Q: A tyrosine sits in a loop of the target, a Txe/YoeB family addiction module toxin from Actinomycetes. How does this nanobody meet it?

Target: MRVSFTTAGWEDYRCWQSEDRAVLRRVNRVIDDICRDDPFTGIGKPERLRYGVDAWSRRIDGEHRLVYRVEGESLLILQARYHY

Starting binder: QVQLQESGGGLVQAGGSLRLSCAASGGTFSRQDYGWFRQAPGKEREFVAASSRSGGGTYYADSVRGRFTISRDNAKNTVYLEMNSLKPEDTAVYYCAAGQLLRYRGQIGFVFDFWGQGTQVTVSS

The predicted pose of the binder on its target:
Amino acid sequence: MRVSFTTAGWEDYRCWQSEDRAVLRRVNRVIDDICRDDPFTGIGKPERLRYGVDAWSRRIDGEHRLVYRVEGESLLILQARYHY
Amino acid sequence: QVQLQESGGGLVQAGGSLRLSCAASGGTFSRQDYGWFRQAPGKEREFVAASSRSGGGTYYADSVRGRFTISRDNAKNTVYLEMNSLKPEDTAVYYCAAGQLLRYRGQIGFVFDFWGQGTQVTVSS
Repeated sequence: MRVSFTTAGWEDYRCWQSEDRAVLRRVNRVIDDICRDDPFTGIGKPERLRYGVDAWSRRIDGEHRLVYRVEGESLLILQARYHY
Repeated sequence: QVQLQESGGGLVQAGGSLRLSCAASGGTFSRQDYGWFRQAPGKEREFVAASSRSGGGTYYADSVRGRFTISRDNAKNTVYLEMNSLKPEDTAVYYCAAGQLLRYRGQIGFVFDFWGQGTQVTVSS
């Protein structure tokens, strides 16, 4: 499966490299799990977003979620942290 | 963890007003985003309004903008929906929800961790 990022998703991902390596490792595990078999079941309580945004989420931790969309064999990461 | 209890519903004539309350208990009120949703008979549950935690703002469905106001009182752990200029089309069960508001390209998504039991609002013509 191809993994791609929006500009915003990429900025979120890069921030974890300097801010918290444990969170980055969890983000990587979640992405790997999405790509393994079924993008909509697995770790992090996969849930479809309601109302407006056509995407899915998985928990990274108690505060942050990975927001993604799957189109065929492509995974698009829209966000990888909570934005206040 | 978070428990939500709605109140304030009832029967009101068109043009009238109601104020719904959602009392939150358990967990941490200030670390949740809150929303109001409604479901009319035979229809899917729809978004009404949301309040982001920590200065993120308020958001409204187009059908209620200018008539409804969401607010929160951190001291009382309570979320409110002030409904003015009510119409028969506003008749529904209104639900409070707590979770995370997700923003992308000006659109709002909401992931629901906790829901209230709902309160009936009936607007007679």

A: The structures, like every gain, loss or tie described here, are computed rather than measured. With each chain numbered sequentially, not by an antibody scheme, that tyrosine is Tyr51, and the binder's framework residues Phe37 and Phe47 rest against it. The binder's CDR3 loop covers a hydrophobic patch around target Leu49 and Val67, while CDR1 and CDR2 reach target Tyr82, near the C-terminus.

Q: In the first round, does the L102M variant show enhanced affinity over the parent sequence, meaning the best design so far?

A: No, predicted affinity is comparable, so the parent stays. In CDR3, Leu102 lies against target Leu49 and Val67. Methionine keeps both contacts and reaches target Arg65, and binder Ile108 gains a backbone hydrogen bond with target Val53, but these additions bring no clear benefit.

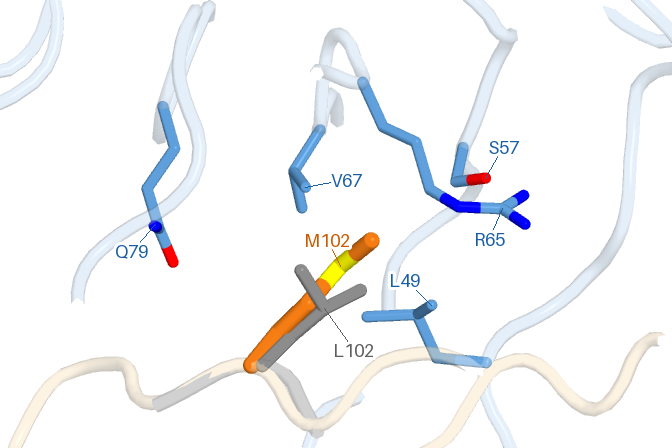
L102M is shown with the old side chain in gray, the new one in orange, and target residues including Leu49, Arg65 and Val67 in blue. Here and below, any dashes link polar atoms that lie close in one sampled model; the text goes by what most predictions agree on, which may be fewer bonds.

Q: Does Y104N leave binding intact?

A: No, it impairs predicted binding. The ring of CDR3 Tyr104 covers target Thr6, Val53 and Leu78, and with asparagine the binder cannot be placed reliably. A small polar amide is probably a poor cover for this largely nonpolar surface.

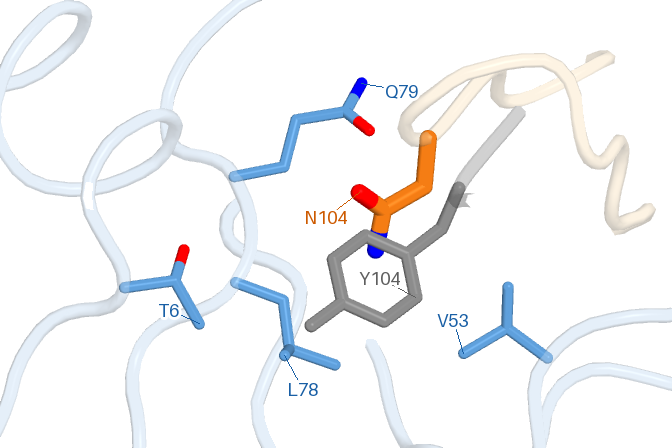
Y104N is shown with target Thr6, Val53, Leu78 and Gln79.

Q: True or false: Q100R strengthens binding to the target.

A: False; modelled binding gets weaker. Gln100 in CDR3 hydrogen-bonds to target Arg65 and touches target Tyr82. The arginine variant has no dependable pose, plausibly because it brings a positive charge up against Arg65.

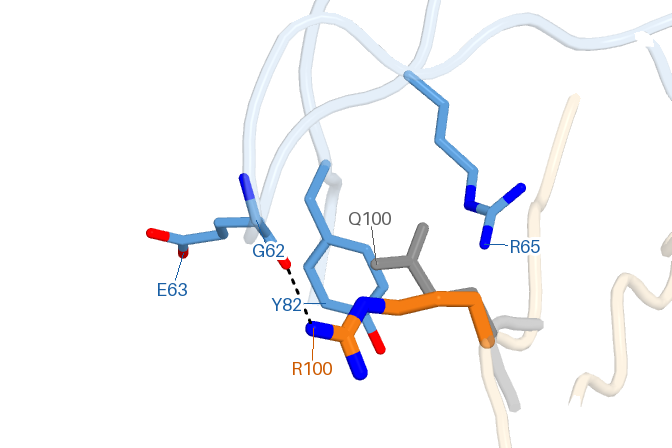
Q100R appears beside target Glu63, Arg65 and Tyr82.

Q: What does R103Y do to the binder's affinity?

A: It lowers the computed affinity. Arg103 in CDR3 hydrogen-bonds to the backbone of target His83 and Tyr84. Tyrosine likely cannot replace arginine's flexible reach and multiple donors, though the variant's placement is too uncertain to confirm that.

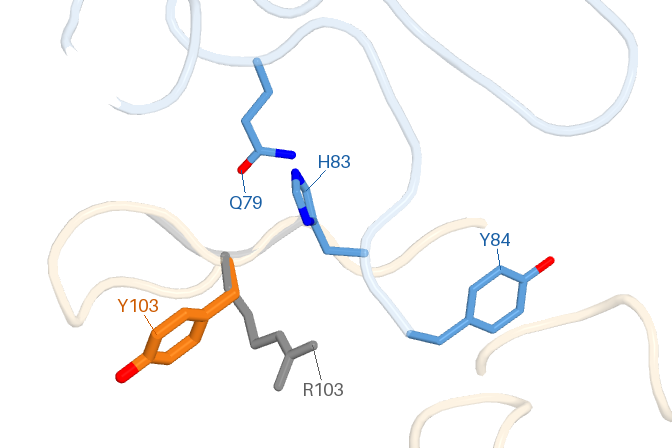
R103Y is drawn with target Gln79, His83 and Tyr84.

Q: Is the nanobody a worse binder after S52G?

A: No, it is predicted to bind about the same, and the mutation is not kept. Ser52 in CDR2 only grazes target Tyr82, and glycine makes no lasting contact. Binder Gln100 stops packing against target Arg65 and binder Arg103 loses its bond to target Tyr84, apparently at little cost.

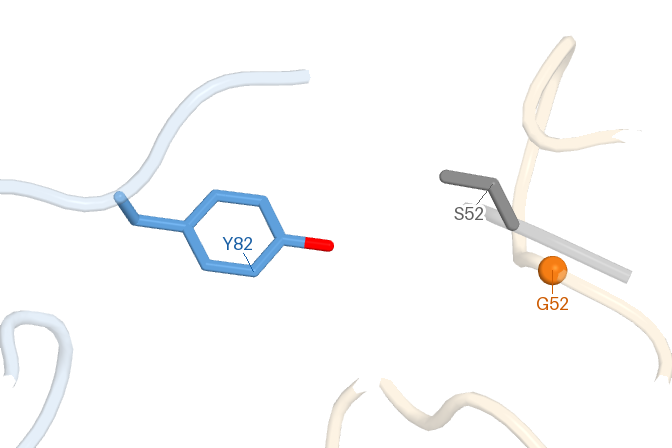
S52G is shown near target Tyr82.

Q: Is binding gained or reduced with F110E?

A: Reduced, in the prediction. CDR3 Phe110 forms a backbone-to-backbone hydrogen bond with target Arg50, and the glutamate variant finds no convincing pose. Glutamate has the same backbone atoms, so the ring may be helping to position this stretch of loop.

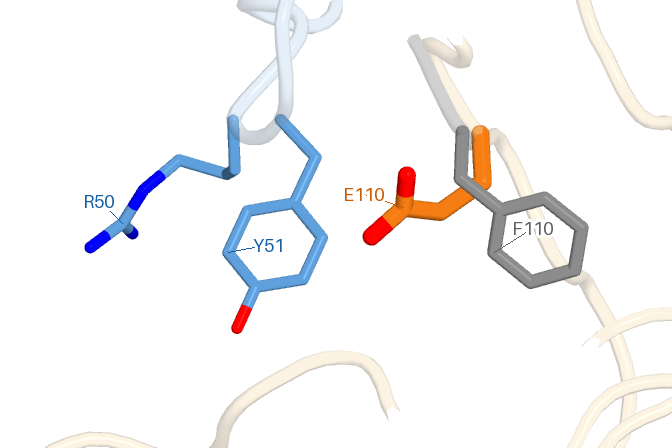
F110E appears with target Arg50 and Tyr51.

Q: Does the L102I variant show enhanced affinity over the parent sequence?

A: Yes, predicted affinity is enhanced, and this becomes the parent. Isoleucine touches target Leu49 and Val67 just as leucine does, but its neighbors adjust. Binder Arg103 and Ile108 gain backbone hydrogen bonds to target Gln79 and Val53, respectively, and binder Phe110 settles against target Arg50, although binder Tyr104 leaves target Thr6. Branching close to the backbone may hold CDR3 in a better-fitting shape.

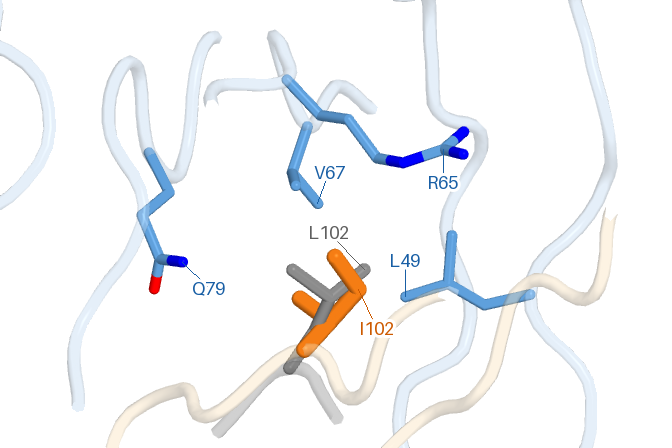
L102I is shown among target Leu49, Arg65, Val67 and Gln79.

Q: On that new parent, does Y104H leave binding intact?

A: No, it impairs modelled binding. Histidine keeps the tyrosine's contact with target Leu78 and adds Val53, while binder Gln107 and Phe112 pick up target Gly52 and Arg50. However, binder Gln100 and Ile108 lose hydrogen bonds to the backbone of target Glu63 and Val53, and binder Phe110 stops leaning on Arg50. As with asparagine, a smaller polar side chain seems to support the loop less well.

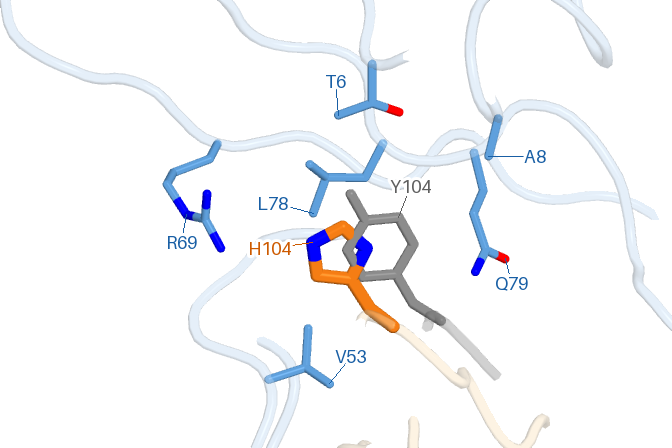
Y104H is drawn with target residues including Thr6, Val53 and Leu78.

Q: True or false: F110W strengthens binding.

A: False; binding is expected to weaken. Binder Phe110 rests against both Arg50 and Tyr51 of the target. Tryptophan keeps the backbone bond to Arg50 but packs only against Tyr51, and binder Ile108 loses its bond with target Val53. The larger ring may fit this target loop less snugly.

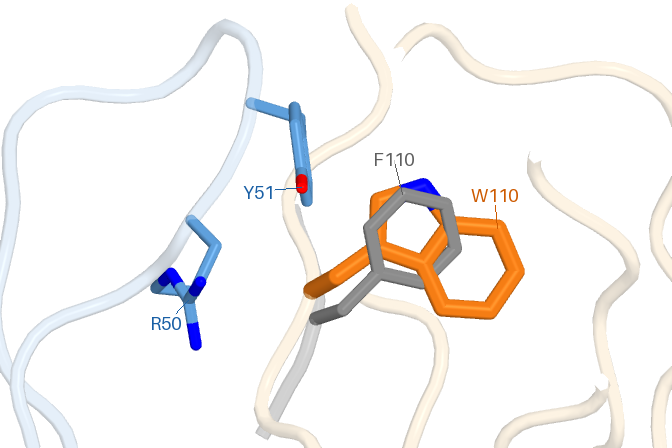
F110W is shown beside target Arg50 and Tyr51.

Q: What does L101Q do to affinity?

A: It raises predicted affinity and joins L102I in the parent sequence. Leu101 in CDR3 merely brushes target Tyr82, and glutamine has no stable target contact, yet the binder shifts. Binder Gln32 replaces Asp33 as a hydrogen-bond partner of Tyr82. Binder Arg53 trades its packing against target Tyr82 and Tyr84 for a bond to the His83 backbone, and binder Tyr59 meets target Tyr51. The benefit therefore looks indirect.

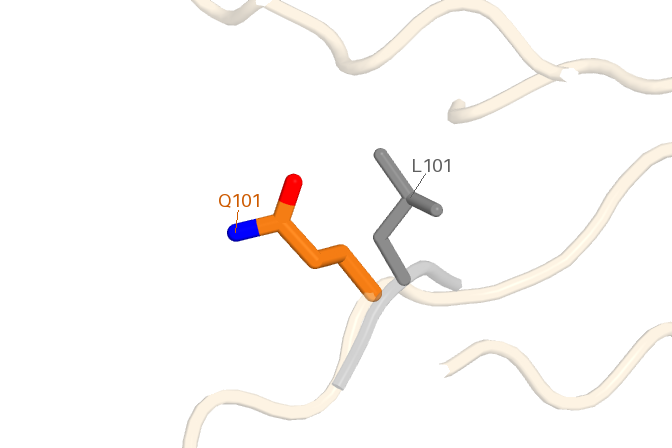
L101Q is shown with the old binder laid onto the new pose and no target residue close enough to draw.

Q: Is the nanobody a worse binder after G57S?

A: Yes, it is predicted to bind worse. Neither glycine nor serine holds a target contact at this CDR2 position, so the contacts do not explain the loss.

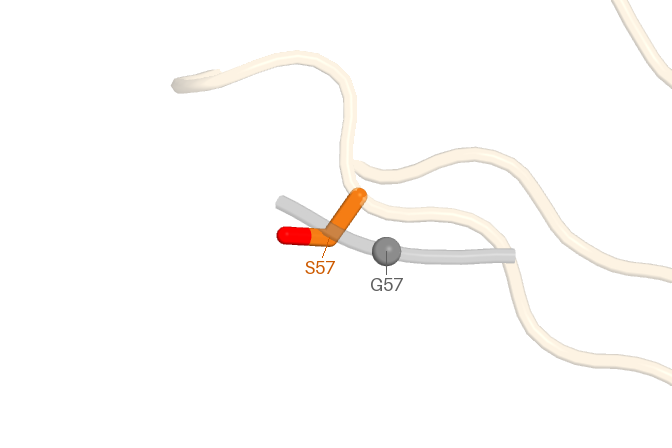
G57S is shown with no target residue near enough to draw.

Q: Is binding gained or reduced with I102L?

A: Greatly reduced, by the computed estimate. Restoring leucine keeps the contacts with target Leu49 and Val67 and adds Gln79, but binder Ile108 loses the backbone bond it now makes with target Gly52. This again suggests that isoleucine acts through loop shape, perhaps more so in the shifted pose.

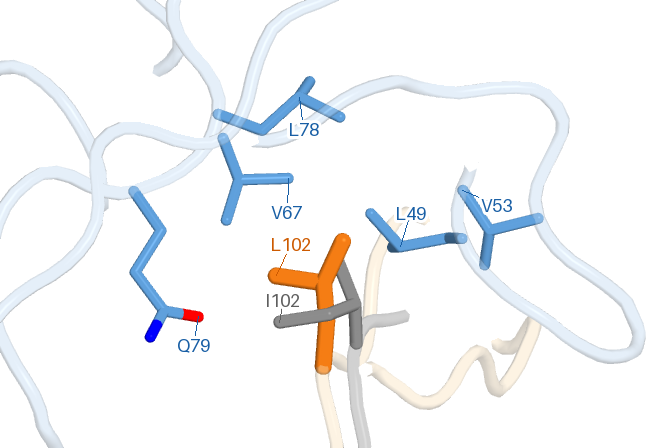
I102L appears with target residues including Leu49, Val67 and Gln79.

Q: Does the F110L variant show enhanced affinity over the parent sequence?

A: No, predicted affinity is sharply diminished. Binder Phe110 bonds to the backbone of target Arg50 and lies against Tyr51, whereas the leucine variant has no trustworthy placement. Given the glutamate and tryptophan results, the position seems to need an aromatic ring of phenylalanine's size.

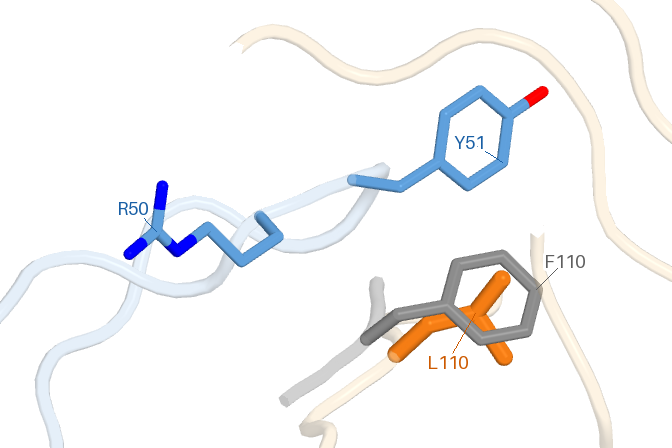
F110L is drawn with target Arg50 and Tyr51.

Q: Does Y59R leave binding intact?

A: No, it severely impairs modelled binding. Tyr59 in CDR2 sits against target Tyr51, but arginine finds no steady partner and the pose moves. Binder Gln32, Phe37 and Arg53 lose their respective contacts with target Tyr82, Arg50 and His83. New contacts from binder Arg53 to target Tyr82 and binder Gln100 to target Arg65 do not compensate. The tyrosine pair probably anchors the parent's orientation.

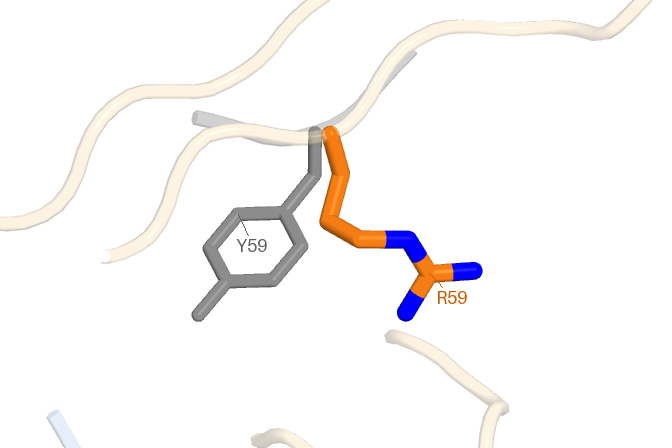
Y59R is shown with the old binder overlaid on the new pose and no target residue within drawing range.

Q: True or false: I108V strengthens binding.

A: True, predicted binding improves, and the mutation is carried forward. At this CDR3 position, both residues make the same backbone hydrogen bond with target Gly52. Valine keeps the branching with one carbon fewer, but the contacts leave the gain unexplained.

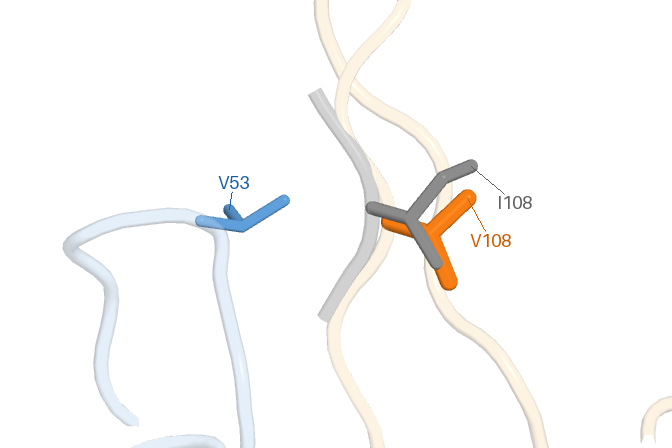
I108V is shown next to target Val53.

Q: What does D113E do to affinity?

A: It lowers the expected affinity. Asp113 in CDR3 forms salt bridges with target Arg59 and Arg65. Glutamate keeps them and also presses against target Glu63, Arg65 and Tyr82, while binder Arg53 loses its bond to target His83. The longer side chain may crowd the site or bring its charge too near Glu63.

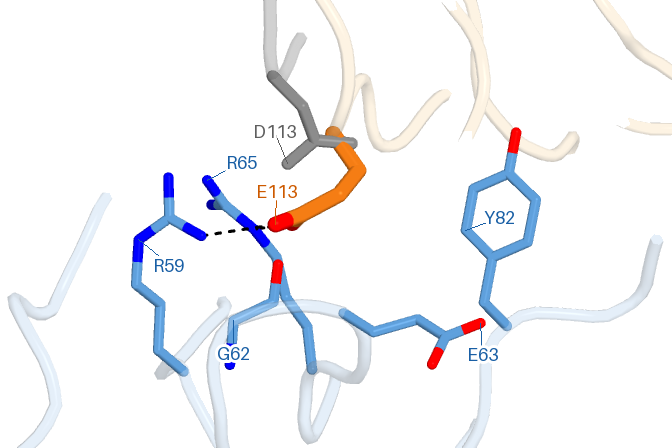
D113E appears with target residues including Arg59, Glu63, Arg65 and Tyr82.

Q: Which design comes out best overall?

A: The one carrying L101Q, L102I and I108V. It is predicted to bind far better than the starting design, with moderate confidence in its modelled interface.

Its sequence is: QVQLQESGGGLVQAGGSLRLSCAASGGTFSRQDYGWFRQAPGKEREFVAASSRSGGGTYYADSVRGRFTISRDNAKNTVYLEMNSLKPEDTAVYYCAAGQQIRYRGQVGFVFDFWGQGTQVTVSS

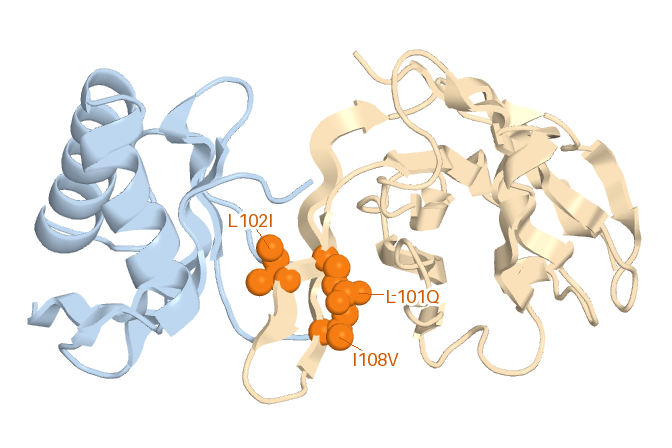
The whole final complex has the target in pale blue and the binder in pale orange, with the side chains from L101Q, L102I and I108V as orange spheres.

Q: So what does this target want from a binder?

A: The predictions favor a CDR3 with isoleucine at 102 on target Leu49 and Val67, tyrosine at 104 across target Val53 and Leu78, and a short acidic side chain, Asp113, paired with target Arg59 and Arg65. Around target Tyr51 they favor aromatic rings, supplied by binder Tyr59 and Phe110 alongside the untested Phe47. Binder Val108 and Phe110 hold that same target loop through backbone hydrogen bonds to Gly52 and Arg50. Glutamine is preferred to leucine at binder position 101, even without a steady contact.

They disfavor arginine at binder positions 59 and 100, smaller polar residues at 104, and glutamate, leucine or tryptophan at 110. They also argue against serine at 57, tyrosine at 103, a longer acid at 113 and a return to leucine at 102. Added side-chain contacts alone do not ensure better predicted binding, and several variants that gain them while losing a hydrogen bond to the target's backbone fare worse.